Biochemist: The target is a DUF2498 family protein from the Acinetobacter calcoaceticus/baumannii complex.

Target sequence (residues unprefixed): MKLVTKKQLLEIANEMAQQQDEYFEGLILDGVEVMGGNFIFTGQGFSDGKGNVNIEKWALVELIIKKIEPVLRANYIIVG

Starting antibody Fv (heavy H: and light L:, each numbered sequentially): VH: EVQLVESGGGLVQPGGSLRLSCAASGFDLEIHLMHWVRQAPGKGLEWVASIFLVLSSISYADSVKGRFTISADTSKNTAYLQMNSLRAEDTAVYYCARGRNGSFDYWGQGTLVTVSS VL: DIQMTQSPSSLSASVGDRVTITCRASQSINSSRAWYQQKPGKAPKLLIYSANTLQSGVPSRFSGSRSGTDFTLTISSLQPEDFATYYCQQRSRRIYTFGQGTKVEIK

Predicted structure:
Amino acid sequence: MKLVTKKQLLEIANEMAQQQDEYFEGLILDGVEVMGGNFIFTGQGFSDGKGNVNIEKWALVELIIKKIEPVLRANYIIVG
Amino acid sequence: EVQLVESGGGLVQPGGSLRLSCAASGFDLEIHLMHWVRQAPGKGLEWVASIFLVLSSISYADSVKGRFTISADTSKNTAYLQMNSLRAEDTAVYYCARGRNGSFDYWGQGTLVTVSS
Amino acid sequence: DIQMTQSPSSLSASVGDRVTITCRASQSINSSRAWYQQKPGKAPKLLIYSANTLQSGVPSRFSGSRSGTDFTLTISSLQPEDFATYYCQQRSRRIYTFGQGTKVEIK
Repeated sequence: MKLVTKKQLLEIANEMAQQQDEYFEGLILDGVEVMGGNFIFTGQGFSDGKGNVNIEKWALVELIIKKIEPVLRANYIIVG
Repeated sequence: EVQLVESGGGLVQPGGSLRLSCAASGFDLEIHLMHWVRQAPGKGLEWVASIFLVLSSISYADSVKGRFTISADTSKNTAYLQMNSLRAEDTAVYYCARGRNGSFDYWGQGTLVTVSS
Repeated sequence: DIQMTQSPSSLSASVGDRVTITCRASQSINSSRAWYQQKPGKAPKLLIYSANTLQSGVPSRFSGSRSGTDFTLTISSLQPEDFATYYCQQRSRRIYTFGQGTKVEIK
């Protein structure tokens, strides 16, 4: 287990996300919190331009996080 | 300060081998994608290889697959490029670069590899 | 195979000119897009990432945009330090591709 800041974890998470088939341009993970032993991400790029969630993009984000979060949780602990 | 310093370039005959090193400082190599990018004299940039160590994610350009091996040693914060079966067309300045946001935000100054009989 | 076609391959311009360089990808895929500046004898320098985001420390006269498979670097008012070669780059999953470069020279 490696100690990282939230900023460092987000850098890793965004790089991992960009390697996924579900990735779409404009997706940015910009926040992370630890809840119940899991990483909970927030992000940008999945709005419909009216402030509503784009359902198709949101589904892609969920698939991406489902793939990357377990790997991140297994390797990193957030500090600070 | 982020720094990348390549070494190990030189003159080698076709069919020979060289190992390039990229010493990183000012950041932890393990948490970034690391890349090798080359540039033949008077030519453009060509991506060669990438490694994301924590995920064991490695990729190569088709032009070097089976001949080049990228690796890294976290205890030395150093990435490597083992180049085997070298050809004249591999002659280039080899840069290592740090990955971020799908791009290369820091580059070394490069090391020259010349493959000539 | 993703091919990157950068145009023009060279251009001559004067200080103060607006300069536009275009890259076209052979396929439109989910990708990160970047622009680099390179001066003779130096490593490339990142200018723009994610198609239109300025790297820290890069002057605001540089901008990027995307339309379909095309993405464009614009220098709104060319300065003496901007005479260099510019490269576009695309990343798709784990594969990275550069354009062939555009040399911007003094007219």

All structures and binding effects here are predictions, not measurements.

Does L:R91H weaken or strengthen predicted binding?

Structural biologist: It weakens it. In CDR-L3, L:R91 packs against Q18 and hydrogen-bonds to its side chain and backbone. The mutant has no reliable pose, perhaps because histidine lacks arginine's reach.

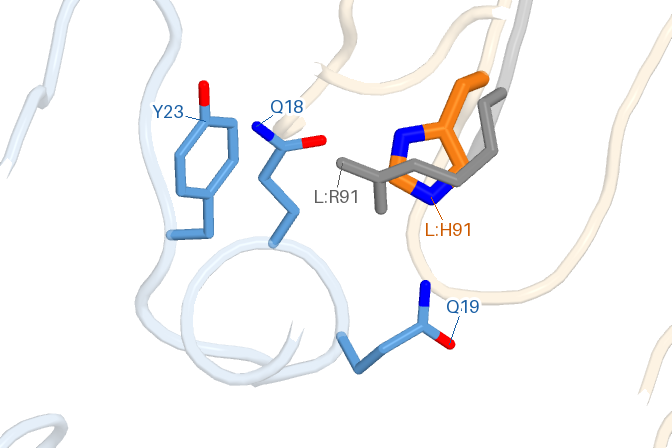
L:R91H near Q18, Q19 and Y23, with the old side chain gray, the new orange and target residues blue. The close-ups each come from a single predicted structure, whose polar contacts are dashed; some don't hold up in repeat predictions, and the text doesn't count them.

Biochemist: Is L:N30Y predicted to outperform the template, our best design so far?

Structural biologist: No, they perform alike. Tyrosine in CDR-L1 keeps asparagine's packing against F24, but loses the packing and backbone hydrogen bond with Y23. H:G102 also loses its bond to Q18. The starting design remains the template.

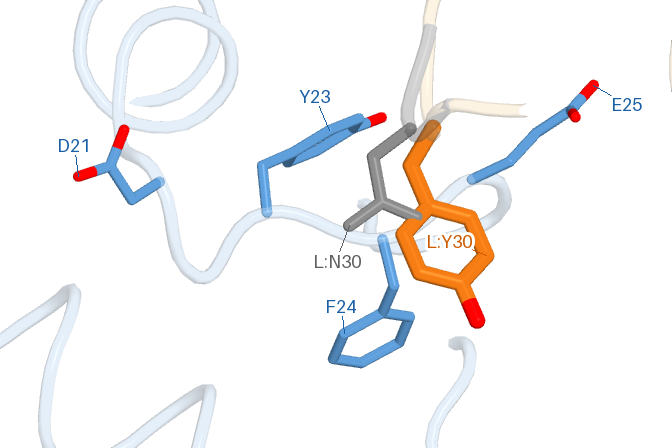
L:N30Y near Y23 and F24.

Biochemist: Would H:L33F with L:R94Y be expected to mature affinity?

Structural biologist: No, predicted affinity erodes. H:L33 in CDR-H1 rests against E15, while L:R94 in CDR-L3 grazes Q19. The mutant cannot be placed confidently; either ring might crowd that helix.

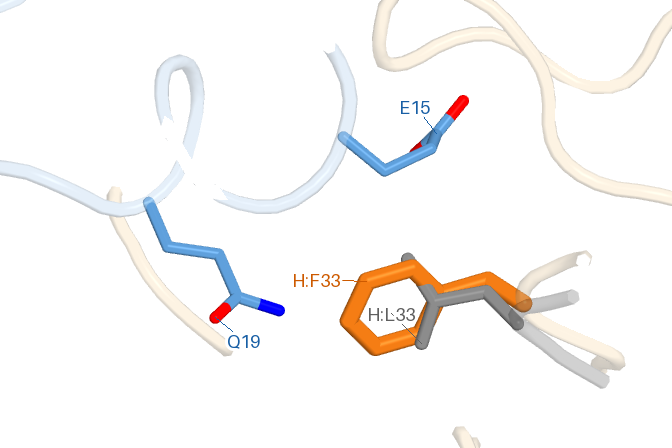
H:L33F near E15 and Q19.

Biochemist: What is the predicted effect of H:L33Q with L:N30R?

Structural biologist: None. Glutamine trades packing on E15 for hydrogen bonds to E15 and Q19. Arginine still lies against Y23 and F24, without the backbone bond. Gains and losses may cancel, and neither mutation is kept.

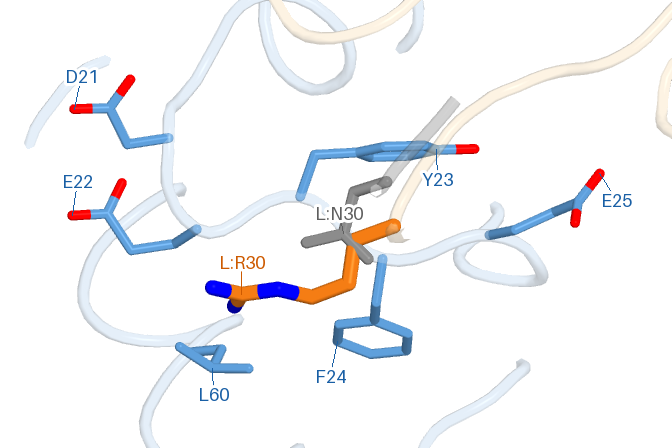
L:N30R near D21, Y23, F24 and E25.

Biochemist: Does H:L55W with L:N30R weaken or strengthen the modelled association?

Structural biologist: It strengthens it, and this becomes the template. Tryptophan in CDR-H2 covers M16 and V71 as leucine did, plausibly burying more hydrophobic surface. L:R30 leaves F24, packs against Y23 and bonds to the backbone of D21 instead of Y23. The L:R33 backbone gains a hydrogen bond to E25, and L:R94 one to Q19. Neither mutation appears alone, so the credit stays with the pair.

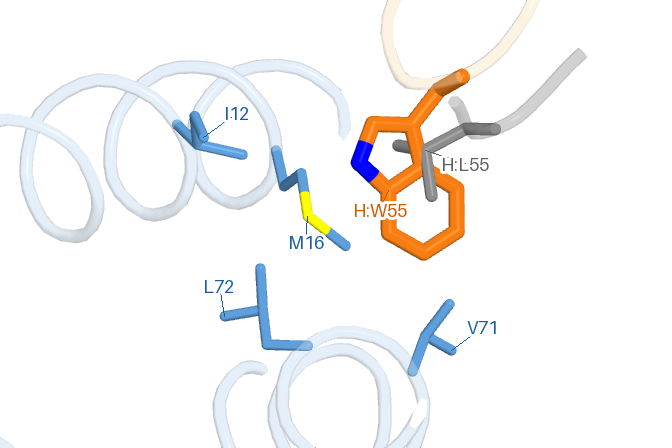
H:L55W near M16 and V71.

Biochemist: Should H:F52M with H:S57M outperform the new template?

Structural biologist: No, it is predicted to underperform. In CDR-H2, H:F52 spans I12, E15 and M16, whereas methionine misses I12. Position 57 only brushes Q19 either way. Packing on Q8 and E15 by CDR-H1 also goes, despite new hydrogen bonds elsewhere. A flexible chain may cover this helix less well than a ring.

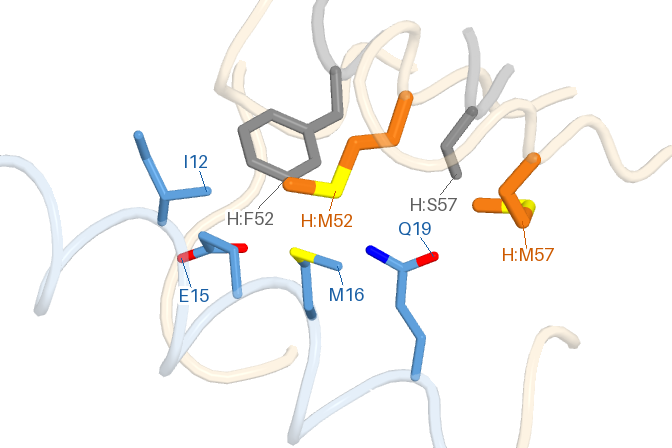
H:F52M and H:S57M near I12, E15, M16 and Q19.

Biochemist: Is L:S50G with L:R93N affinity-maturing in the predictions?

Structural biologist: No, computed affinity falls. Position 50 in CDR-L2 hardly meets E25 before or after. L:R93 packs against D21 and forms a salt bridge with it, while neutral asparagine merely skims Q18 and D21. That lost charge pair is the likelier cause, though it is not isolated.

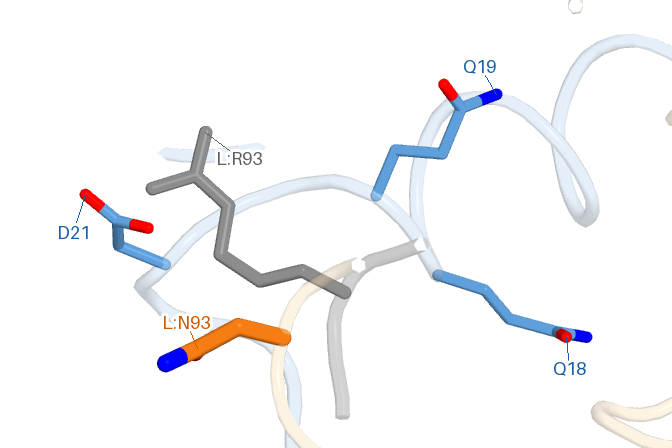
L:R93N near Q18, Q19 and D21.

Biochemist: And the predicted consequence of L:S50N?

Structural biologist: None. Serine grazes E25; asparagine also approaches Y23, G26 and I28 without engaging any firmly. The template stays.

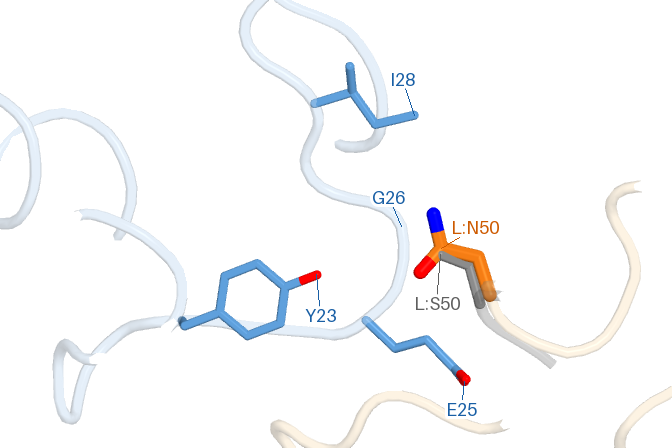
L:S50N near Y23, E25, G26 and I28.

Biochemist: Does L:R91W weaken or strengthen computed binding?

Structural biologist: It weakens it greatly. In this template L:R91 forms a salt bridge with E15 besides bonding to and packing against Q18. Tryptophan offers bulk without charge, and no dependable pose emerges.

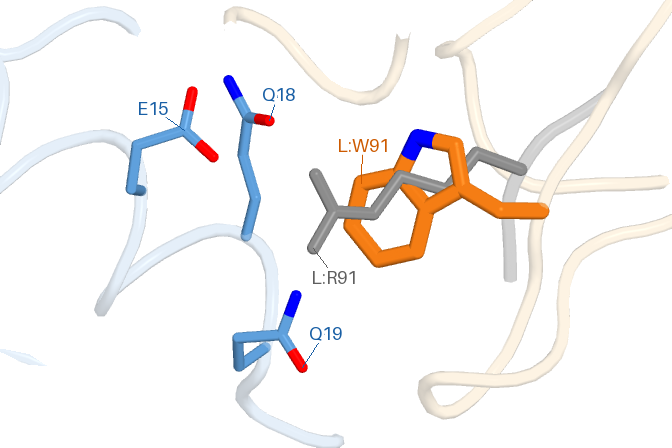
L:R91W near E15, Q18 and Q19.

Biochemist: Is L:S31L with L:R91Y expected to beat the template?

Structural biologist: No, it is predicted to fall far short, with an uncertain pose. L:S31 in CDR-L1 scarcely reaches E25, so I suspect the loss of arginine's hold on E15 and Q18, although leucine could contribute.

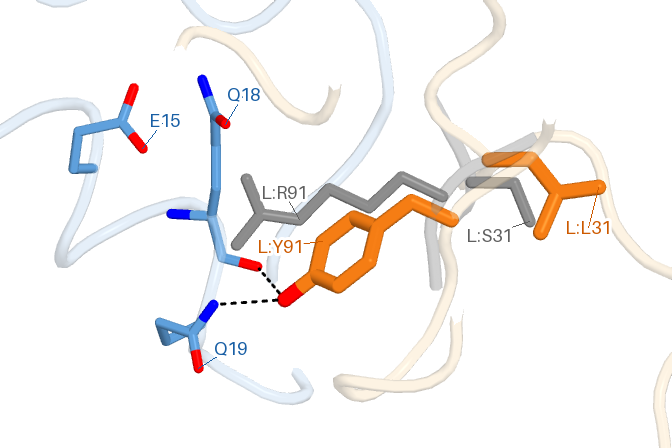
L:R91Y and L:S31L, with target residues E15, Q18 and Q19.

Biochemist: Would L:S31G with L:R33D mature predicted affinity?

Structural biologist: No, it erodes it. Glycine, like serine, only skirts E25. L:R33 in CDR-L1 holds E25 through a salt bridge and a backbone hydrogen bond, while aspartate makes no lasting contact. Its negative charge may repel the glutamate.

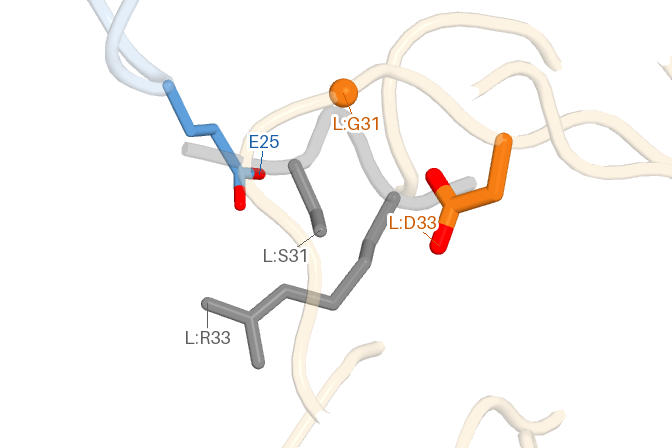
L:R33D and L:S31G, with target residue E25.

Biochemist: A verdict on the modelled effect of L:S31H with L:R94S?

Structural biologist: None. Histidine remains marginal to E25, and serine gives up L:R94's hydrogen bond to Q19, suggesting that bond is dispensable. Neither mutation carries forward.

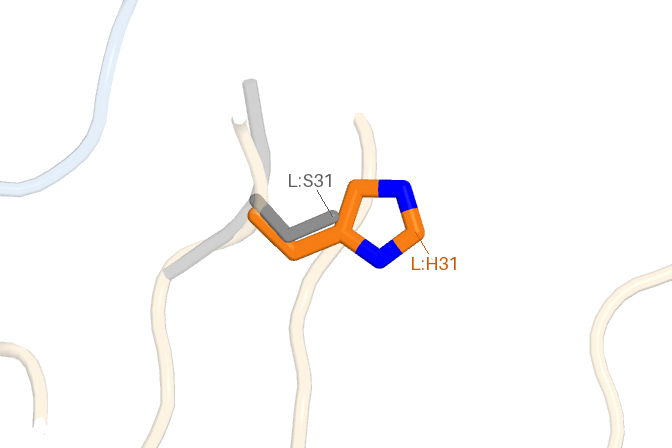
L:S31H, with no target residue close enough to draw.

Biochemist: Does L:R91D weaken or strengthen the predicted association?

Structural biologist: It weakens it sharply, leaving no trustworthy pose. Aspartate is probably too short for Q18, and it puts a negative charge where arginine paired with E15.

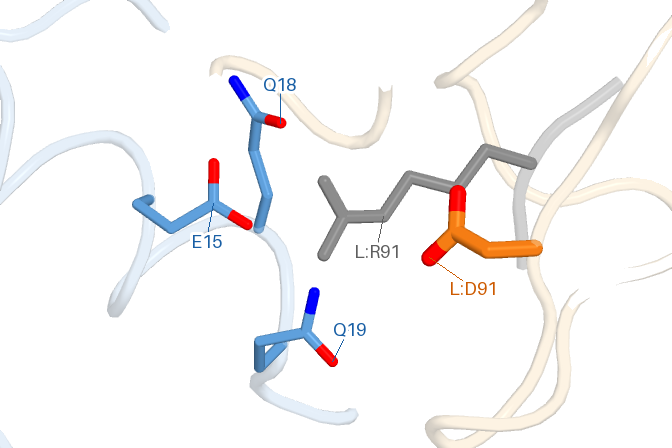
L:R91D near E15, Q18 and Q19.

Biochemist: Does H:V54I with L:R33H outperform the template in the predictions?

Structural biologist: No, it underperforms. H:V54 in CDR-H2 sits against I12, and L:R33 engages E25. The mutant's pose is too uncertain to tell whether the larger isoleucine or the histidine is responsible.

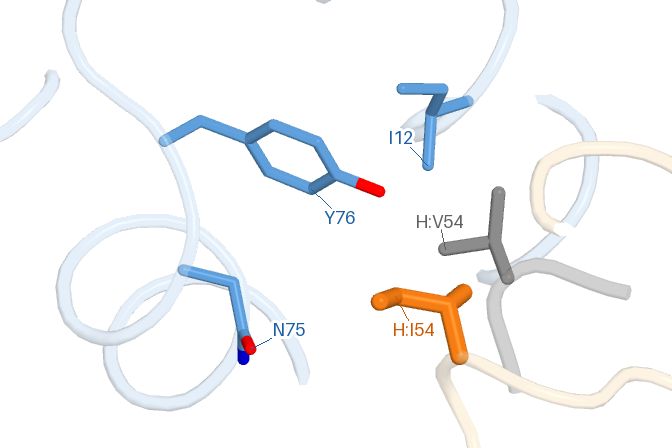
H:V54I near I12, N75 and Y76.

Biochemist: Would H:F52I with L:A51Y count as affinity maturation?

Structural biologist: No, predicted affinity drops steeply, and the pose is unresolved. Isoleucine removes the ring covering I12, E15 and M16. Tyrosine adds bulk in CDR-L2, where the L:A51 backbone bonds to E25. Either could disturb the fit.

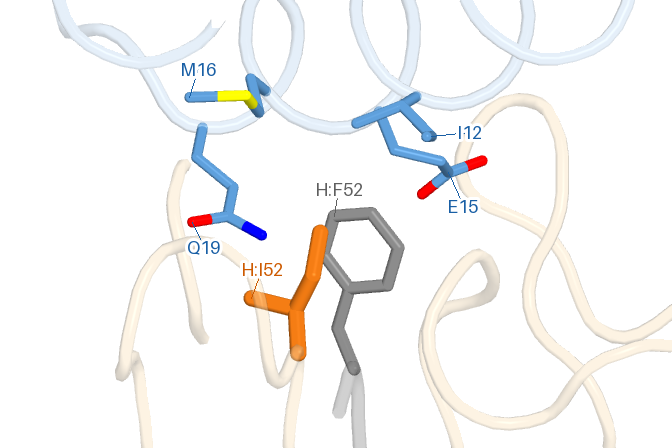
H:F52I near I12, E15 and M16.

Biochemist: What is H:V54P predicted to do for binding?

Structural biologist: Improvement. It is a large one, and this mutant becomes the template. Proline packs against I12 just as valine did, so contacts do not explain the gain. Its ring restricts the backbone and may hold CDR-H2 in a favorable shape.

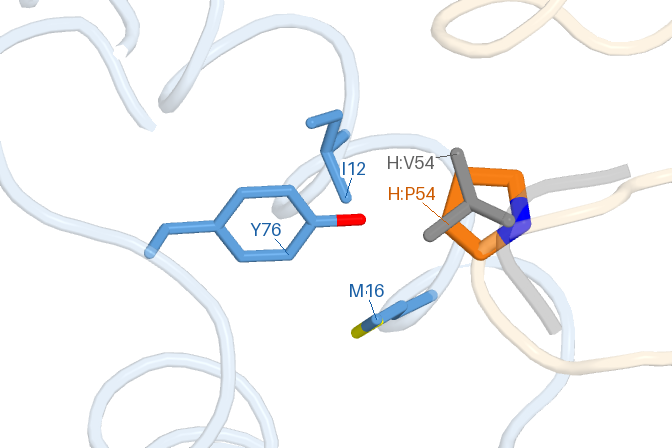
H:V54P near I12, M16 and Y76.

Biochemist: Does H:L33S with L:R33L weaken or strengthen modelled binding?

Structural biologist: It strengthens it, and both mutations are kept. Serine retains little of H:L33's packing on E15. L:L33 has no persistent target contact, where arginine had packing and a backbone bond with E25. L:A51 loses its E25 bond too, while L:R30 leaves Y23 and gains a backbone-to-backbone hydrogen bond with E25. These mostly lost contacts do not explain the gain; the smaller side chains may let the loops settle better.

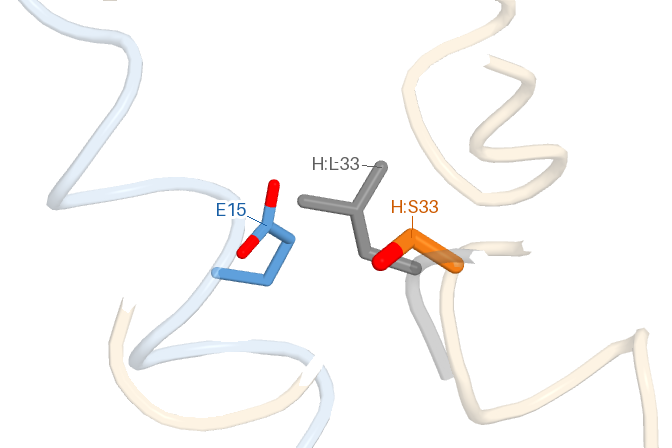
H:L33S near E15.

Biochemist: Which design is best overall, and what does this target want?

Structural biologist: The best carries H:L33S, H:V54P, H:L55W, L:N30R and L:R33L. It is predicted to bind far better than the start, with a confidently modelled interface.

Final sequences: VH: EVQLVESGGGLVQPGGSLRLSCAASGFDLEIHSMHWVRQAPGKGLEWVASIFLPWSSISYADSVKGRFTISADTSKNTAYLQMNSLRAEDTAVYYCARGRNGSFDYWGQGTLVTVSS VL: DIQMTQSPSSLSASVGDRVTITCRASQSIRSSLAWYQQKPGKAPKLLIYSANTLQSGVPSRFSGSRSGTDFTLTISSLQPEDFATYYCQQRSRRIYTFGQGTKVEIK

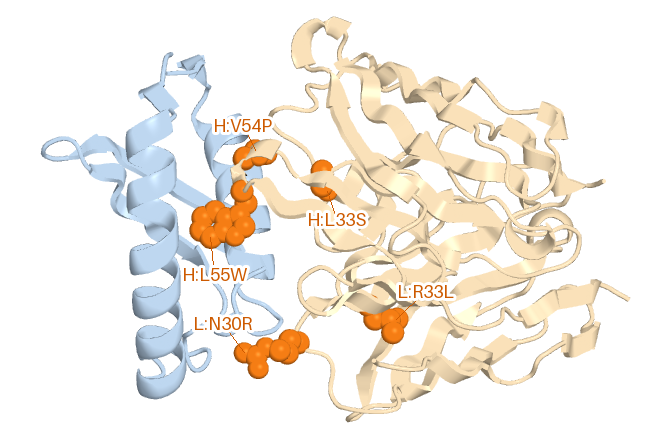
The final complex, with the target pale blue, the binder pale orange and side chains differing from the start as orange spheres.

Structural biologist: The predictions favor a hydrophobic CDR-H2 against the target's helices: aromatic H:F52 over I12, E15 and M16, rigid H:P54 against I12, and broad H:W55 on M16, I68 and V71. Only the proline's benefit is isolated.

Around that patch they favor complementary charges, especially L:R91 reaching E15 and Q18, where every replacement fares worse. L:R93 pairs with D21, framework L:R66 with E25 and H:R100 with E11, while H:D28 and H:E30 meet K2, though these last three sites go unvaried. L:R30 bonds to the backbone of the D21 to E25 loop, and small H:S33 with neutral L:L33 works as a pair. L:S31, L:S50 and L:R94 tolerate some substitutions.

The predictions argue against replacing L:R91 and, less directly, against losing H:F52's ring or L:R93's charge, putting acid at L:33, or adding bulky rings at H:33 or L:51.